The target is a DUF4440 domain-containing protein from Streptococcus.

Target sequence: MTDTENIIALQAEIWDNILARNTKRLREIYPQDHLFRHVDGYYQILDEYLSTLASGTFRYYTYEPVKETVTFVDDSHAILHSRAKSDARIYGMHKVWRIDFKLGFKKVGGRWVPANEDEVGL

Starting nanobody, numbered sequentially along the chain: ELQLVESGGGLVQAGGSLTVSCAASGRTLSDFWTGWSRQAPGKERELVAVIQINGIIDYADTVKGRFTISRDNAKNTLYLQMNSLKPEDTAMYYCAAFPDIIDLLAYWGQGTQVTVSG

Modelled complex:
Amino acid sequence: MTDTENIIALQAEIWDNILARNTKRLREIYPQDHLFRHVDGYYQILDEYLSTLASGTFRYYTYEPVKETVTFVDDSHAILHSRAKSDARIYGMHKVWRIDFKLGFKKVGGRWVPANEDEVGL
Amino acid sequence: ELQLVESGGGLVQAGGSLTVSCAASGRTLSDFWTGWSRQAPGKERELVAVIQINGIIDYADTVKGRFTISRDNAKNTLYLQMNSLKPEDTAMYYCAAFPDIIDLLAYWGQGTQVTVSG
Repeated sequence: MTDTENIIALQAEIWDNILARNTKRLREIYPQDHLFRHVDGYYQILDEYLSTLASGTFRYYTYEPVKETVTFVDDSHAILHSRAKSDARIYGMHKVWRIDFKLGFKKVGGRWVPANEDEVGL
Repeated sequence: ELQLVESGGGLVQAGGSLTVSCAASGRTLSDFWTGWSRQAPGKERELVAVIQINGIIDYADTVKGRFTISRDNAKNTLYLQMNSLKPEDTAMYYCAAFPDIIDLLAYWGQGTQVTVSG
């Protein structure tokens, strides 16, 4: 499979586990020192992200990609731009959300894993 | 850094109207998903209205048709116009800003109390 195909497949696996709230598998996918996107100066560490997901404050029922585009920063760093629909309950508001987001990925030891935003220039 | 300050809460009679405001500083609100949530004693915080970065507006079913969210980008201020208020709308109202809906964090203000009597 190409690097693009591998990154898209990893994205799909991540979302399968988000939908299932499988925090054990998500902990295995993410680097242990991964930092999630923050609101202005606050980074969410992996344990905090997984705890929030487990609480049900954000509950995702489906993830339906509409368009996914991978752009390579260099041979080992990439950005996935996803436009998708998700049936989700976000702070009690349950609807089909149209989401548009960018995520970083990096190649470590021949495998793609999530990258912090600053590692890919986001 | 983004700072959010709510104002305009108060006591209002059932059937009345009230507008709450959220002044933002440090960052531009239009760079965020922005919204209003509320929390009544003993209940979970719930999102009642949101403006996406692309301008799409959504409301919780419990307030649709009665509440109107708007944003004045020149003033960097978010508003919630609440009409036909009911006692069930009594809550602390919080302004929220999200960098992305898939991020599980939001900035919240300190809140402004809305109390609907009668």

Every structure and binding effect described here is computed rather than measured.

The first candidate, D100N in the binder's CDR3, is predicted to bind about as well as the starting design, which remains the parent. Aspartate and asparagine alike only graze the target's own D100 and F101, so charge probably matters little here.

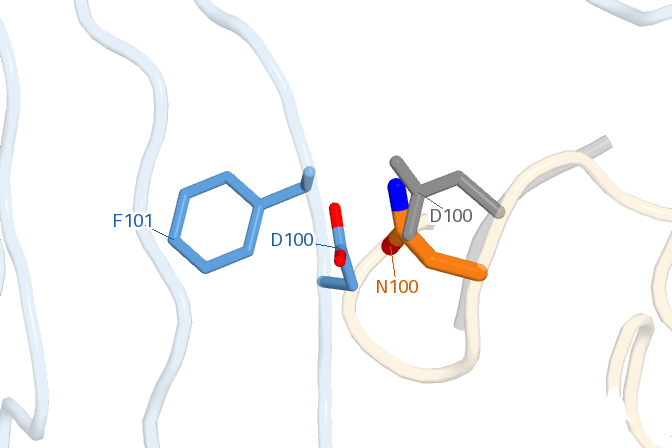
D100N beside target D100 and F101, with the old side chain in gray, the new one in orange and target residues in blue. Only one of the repeated predictions is pictured each time, with dashes for its possible hydrogen bonds; the discussion ignores those that don't recur across predictions.

A106I, also in CDR3, is predicted to strengthen binding and is carried forward. Alanine hardly reaches target Y91, whereas isoleucine rests against both Y91 and F58. The larger hydrophobic side chain likely fills space beside these aromatic rings.

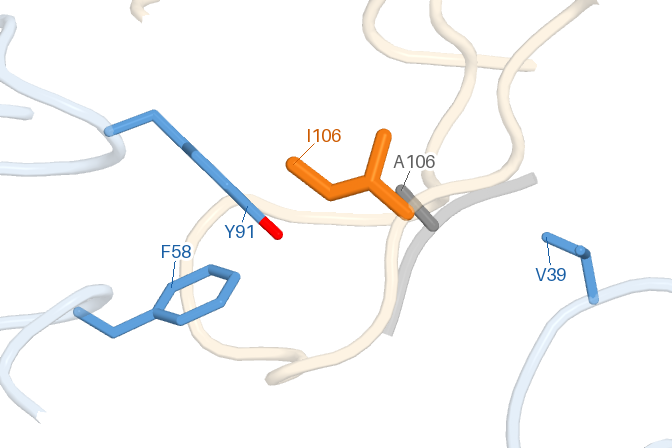
A106I with target V39, F58 and Y91.

The CDR3 swap L104Y gives a poorer predicted binder than the new parent. Leucine sits among target Y49, T52, L53, F58 and Y60; tyrosine keeps only F58 of these and picks up H38. Its longer, hydroxyl-tipped side chain appears to fit this largely hydrophobic pocket badly.

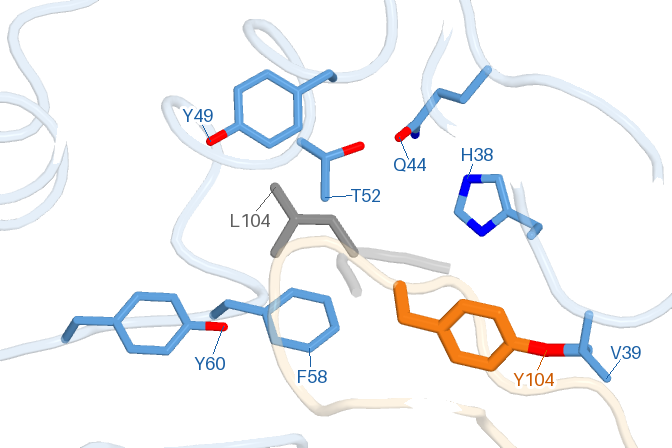
L104Y with target H38, V39, Q44, Y49, T52, F58 and Y60.

In the same loop, I102F is predicted to impair binding severely. Isoleucine lies against target W15, I99 and F101, and phenylalanine loses F101. Both are hydrophobic, so the trouble is probably shape, with a rigid ring unable to settle where the branched chain does.

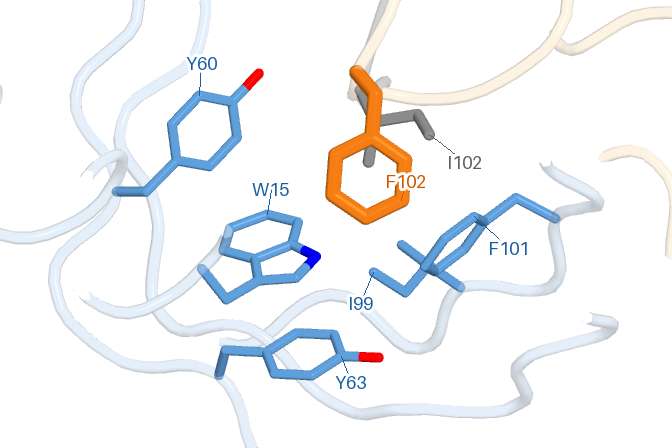
I102F with target W15, Y60, Y63, I99 and F101.

L105P is computed to be highly unfavorable. This CDR3 leucine leans on target H38 and Y42, while proline makes no lasting contact with the target. Proline also restricts the backbone and removes its amide hydrogen, which may distort the loop next to binder L104.

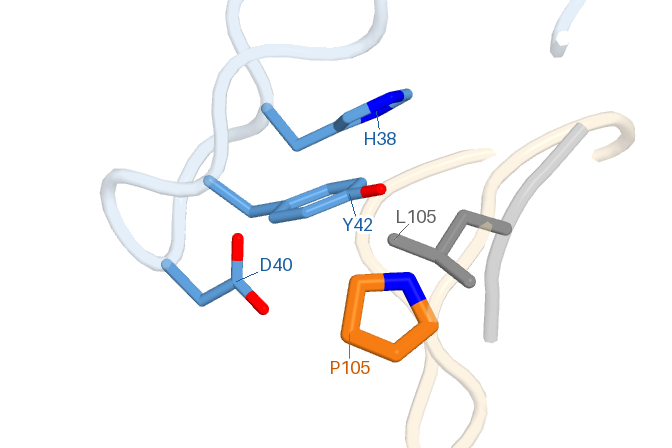
L105P with target H38, D40 and Y42.

In CDR1, F32I is predicted to improve binding, and this candidate becomes the parent. Phenylalanine presses against target V39, which isoleucine only brushes in this model. Elsewhere, binder V50 gains contact with target W97 and binder Y107 loses target V39. These contacts do not clearly explain the gain.

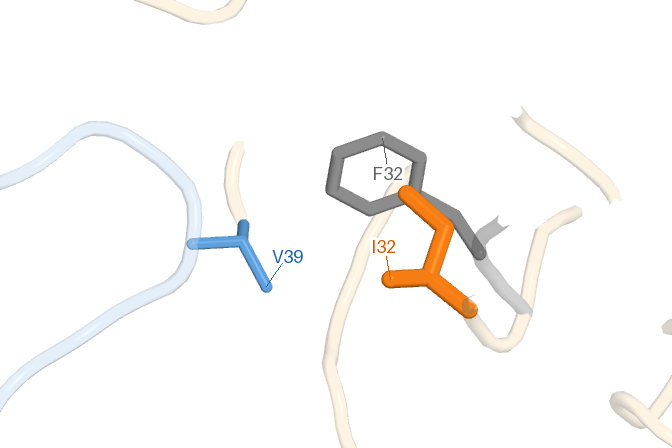
F32I beside target V39.

The candidate with L104I is predicted to bind worse than the parent. Isoleucine retains target Y49, T52, L53 and F58 but loses Y60, and a hydrogen bond from binder D100 to the backbone of target D100 disappears. Since the two side chains are isomers, the pocket seems sensitive to where the branch falls.

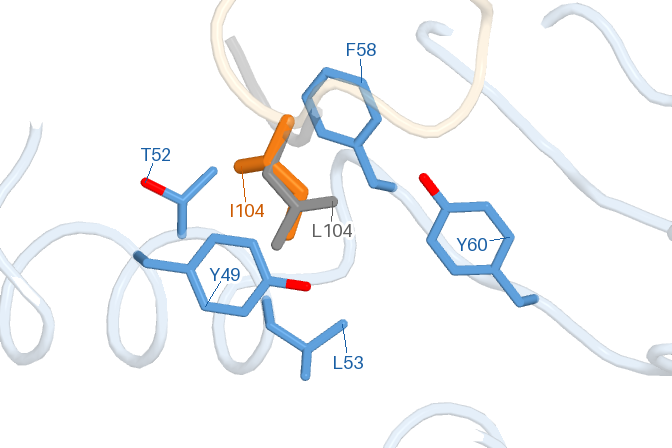
L104I with target Y49, T52, L53, F58 and Y60.

I102M is predicted to weaken binding. Methionine keeps target W15 and F101, reaches target L103 and adds a hydrogen bond from its backbone to target Y49, although binder D100 again loses its hydrogen bond. The added contacts leave the result unexplained; one possibility is that flexible methionine costs more to hold in place.

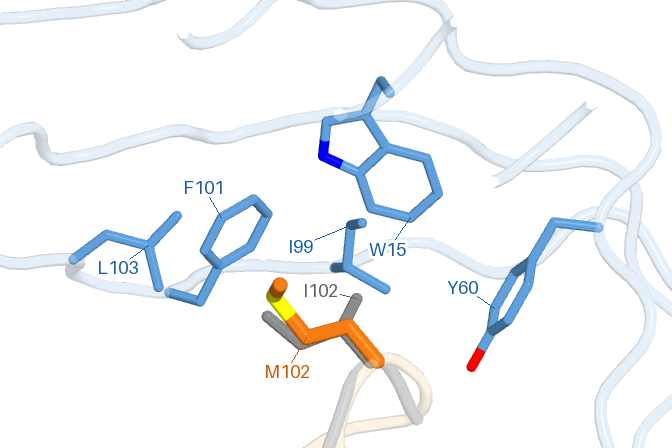
I102M with target W15, Y60, I99, F101 and L103.

P99R, early in CDR3, is computed to be favorable and joins A106I and F32I in the parent. Proline contacts target V39. Arginine keeps that contact, adds target H38, hydrogen-bonds to the backbone of target R37 and forms a salt bridge with target E117, though it also comes close to the positive charge of R37. The gain could come from these interactions or from freeing the backbone of proline.

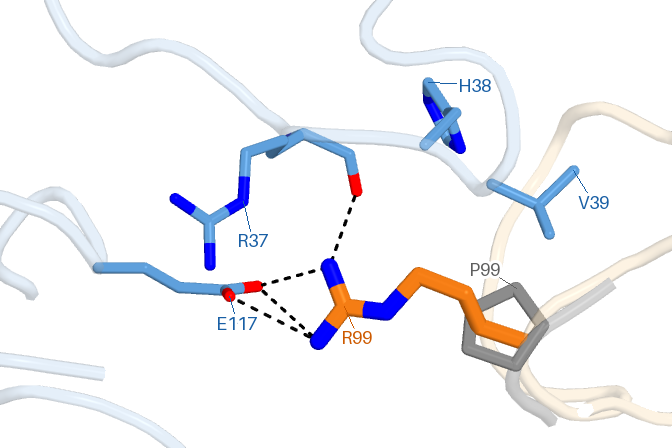
P99R with target R37, H38, V39 and E117.

With L104W, the candidate is a poorer predicted binder. Tryptophan keeps target Y49, L53, F58 and Y60, trades T52 for I18 and forms a hydrogen bond to Y60. The contacts show no obvious defect, but the bulky indole may strain a pocket that accommodates leucine.

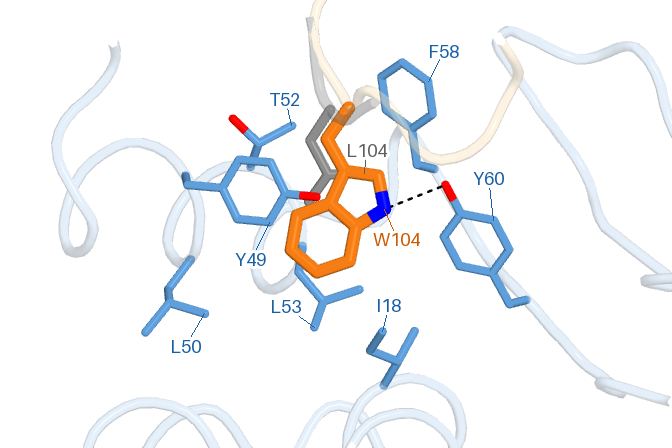
L104W with target I18, Y49, L50, T52, L53, F58 and Y60.

In CDR2, D58T leaves predicted binding essentially unchanged and is not kept. Aspartate lies against target K95; threonine does too, hydrogen-bonds to it and also touches target M93. The new contacts may simply offset the loss of a negative charge near the lysine.

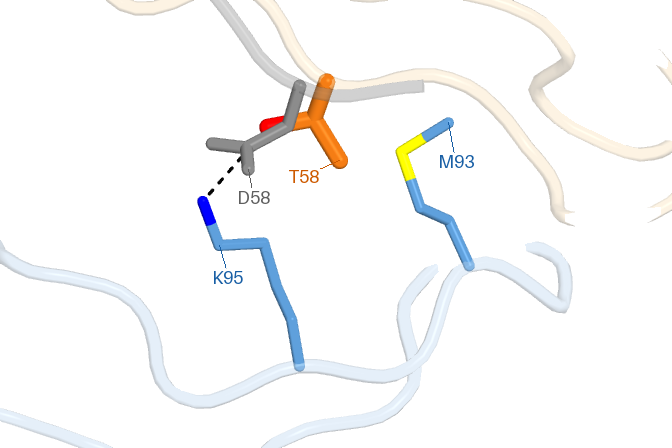
D58T with target M93 and K95.

L105D is computed to be neutral, so the parent keeps its leucine. Aspartate holds on to target H38, loses Y42 and sits near the like charge of target D40. That this is tolerated suggests the position needs neither a hydrophobic side chain nor the Y42 contact.

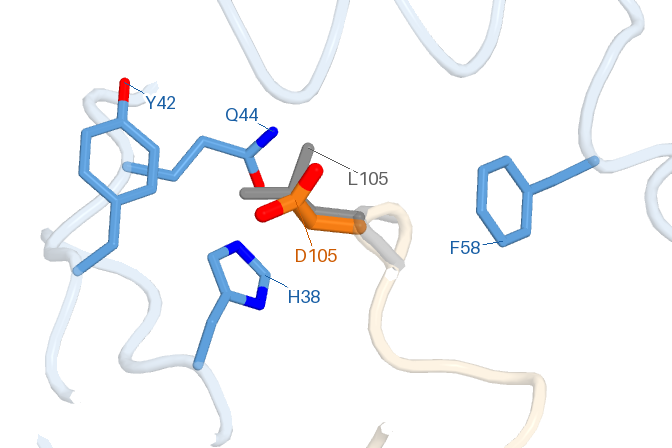
L105D with target H38, Y42, Q44 and F58.

The CDR2 swap Y59E is predicted to make little difference to binding, and the parent stands. Tyrosine makes only glancing contact with target M93. With glutamate, the backbone here hydrogen-bonds to target K95 and neighboring binder D58 meets target W97, but neither side chain at position 59 seems to contribute much.

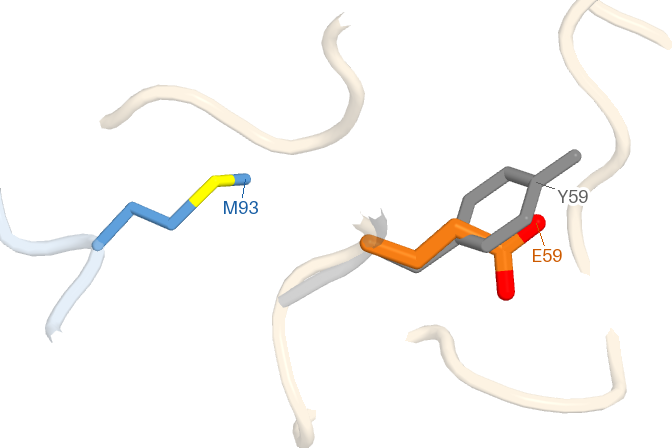
Y59E beside target M93.

The L105Q candidate is predicted to bind on a par with the parent and does not replace it. Glutamine lies against target H38 and Y42 just as leucine does, so a polar chain of similar length appears to serve equally well.

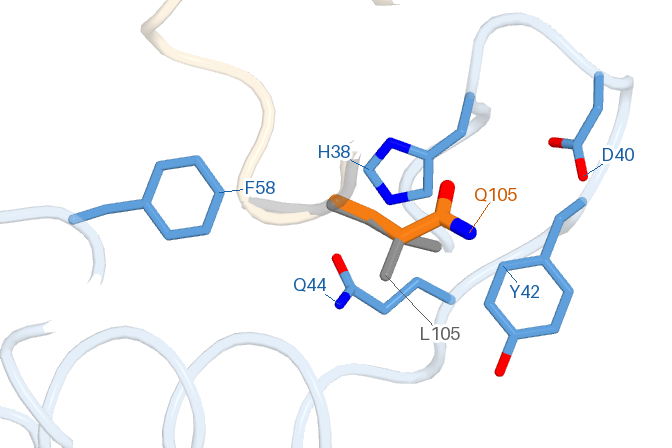
L105Q with target H38, D40, Y42, Q44 and F58.

R99A has no appreciable effect on predicted binding, and arginine stays. Alanine gives up the salt bridge to target E117, the hydrogen bond to target R37 and the H38 contact, and only skims V39. It also removes the like-charge pairing with R37. This suggests that P99R helps more by removing proline than by supplying arginine.

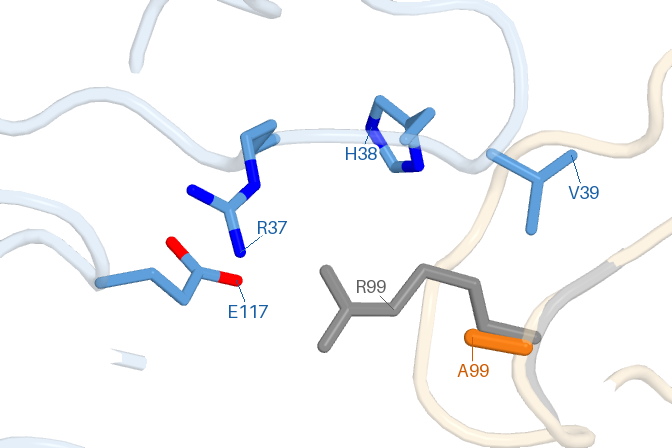
R99A with target R37, H38, V39 and E117.

L104P is predicted to impair binding. Proline still meets target Y49, T52 and F58 but no longer reaches L53 or Y60. Its short ring probably leaves the pocket underfilled and may also constrain the loop.

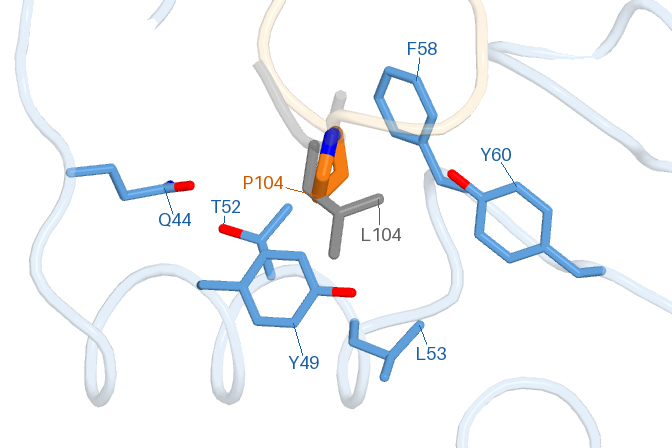
L104P with target Q44, Y49, T52, L53, F58 and Y60.

The best design of the series carries F32I, P99R and A106I. It is predicted to bind far better than the starting nanobody, and its interface is modelled with confidence.

Final sequence: ELQLVESGGGLVQAGGSLTVSCAASGRTLSDIWTGWSRQAPGKERELVAVIQINGIIDYADTVKGRFTISRDNAKNTLYLQMNSLKPEDTAMYYCAAFRDIIDLLIYWGQGTQVTVSG

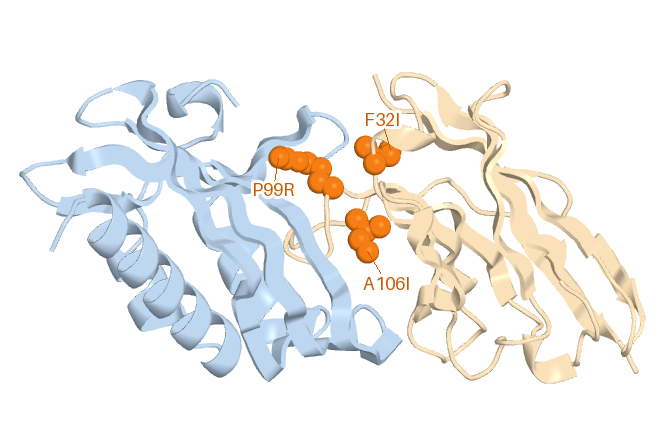
The whole final complex, with the target in pale blue, the binder in pale orange and the side chains changed by F32I, P99R and A106I as orange spheres.

Against this target, the predictions favor a CDR3 that presents medium-sized, branched aliphatic side chains to a surface rich in aromatic residues. Binder position 104 prefers leucine in the pocket of target Y49, T52, L53, F58 and Y60. Position 102 prefers isoleucine against target W15 and F101, and position 106 does better with isoleucine than alanine against target F58 and Y91. In CDR1, isoleucine is preferred to phenylalanine at position 32, near target V39. Binder I101, W33 and V50 and framework L47 and W108 extend the modelled interface over target I90, Y91, M93, W97 and I99, though no candidate varies them.

There is more freedom at binder position 99, which accepts arginine or alanine, and at 105, which accepts leucine, glutamine or aspartate. The polar swaps at 58, 59 and 100 are computed to be neutral, and an extra hydrogen bond or salt bridge is no reliable sign of better predicted binding. The predictions argue against proline at 99, 104 or 105, aromatic rings at 102 or 104, and even the conservative substitutes methionine at 102 and isoleucine at 104.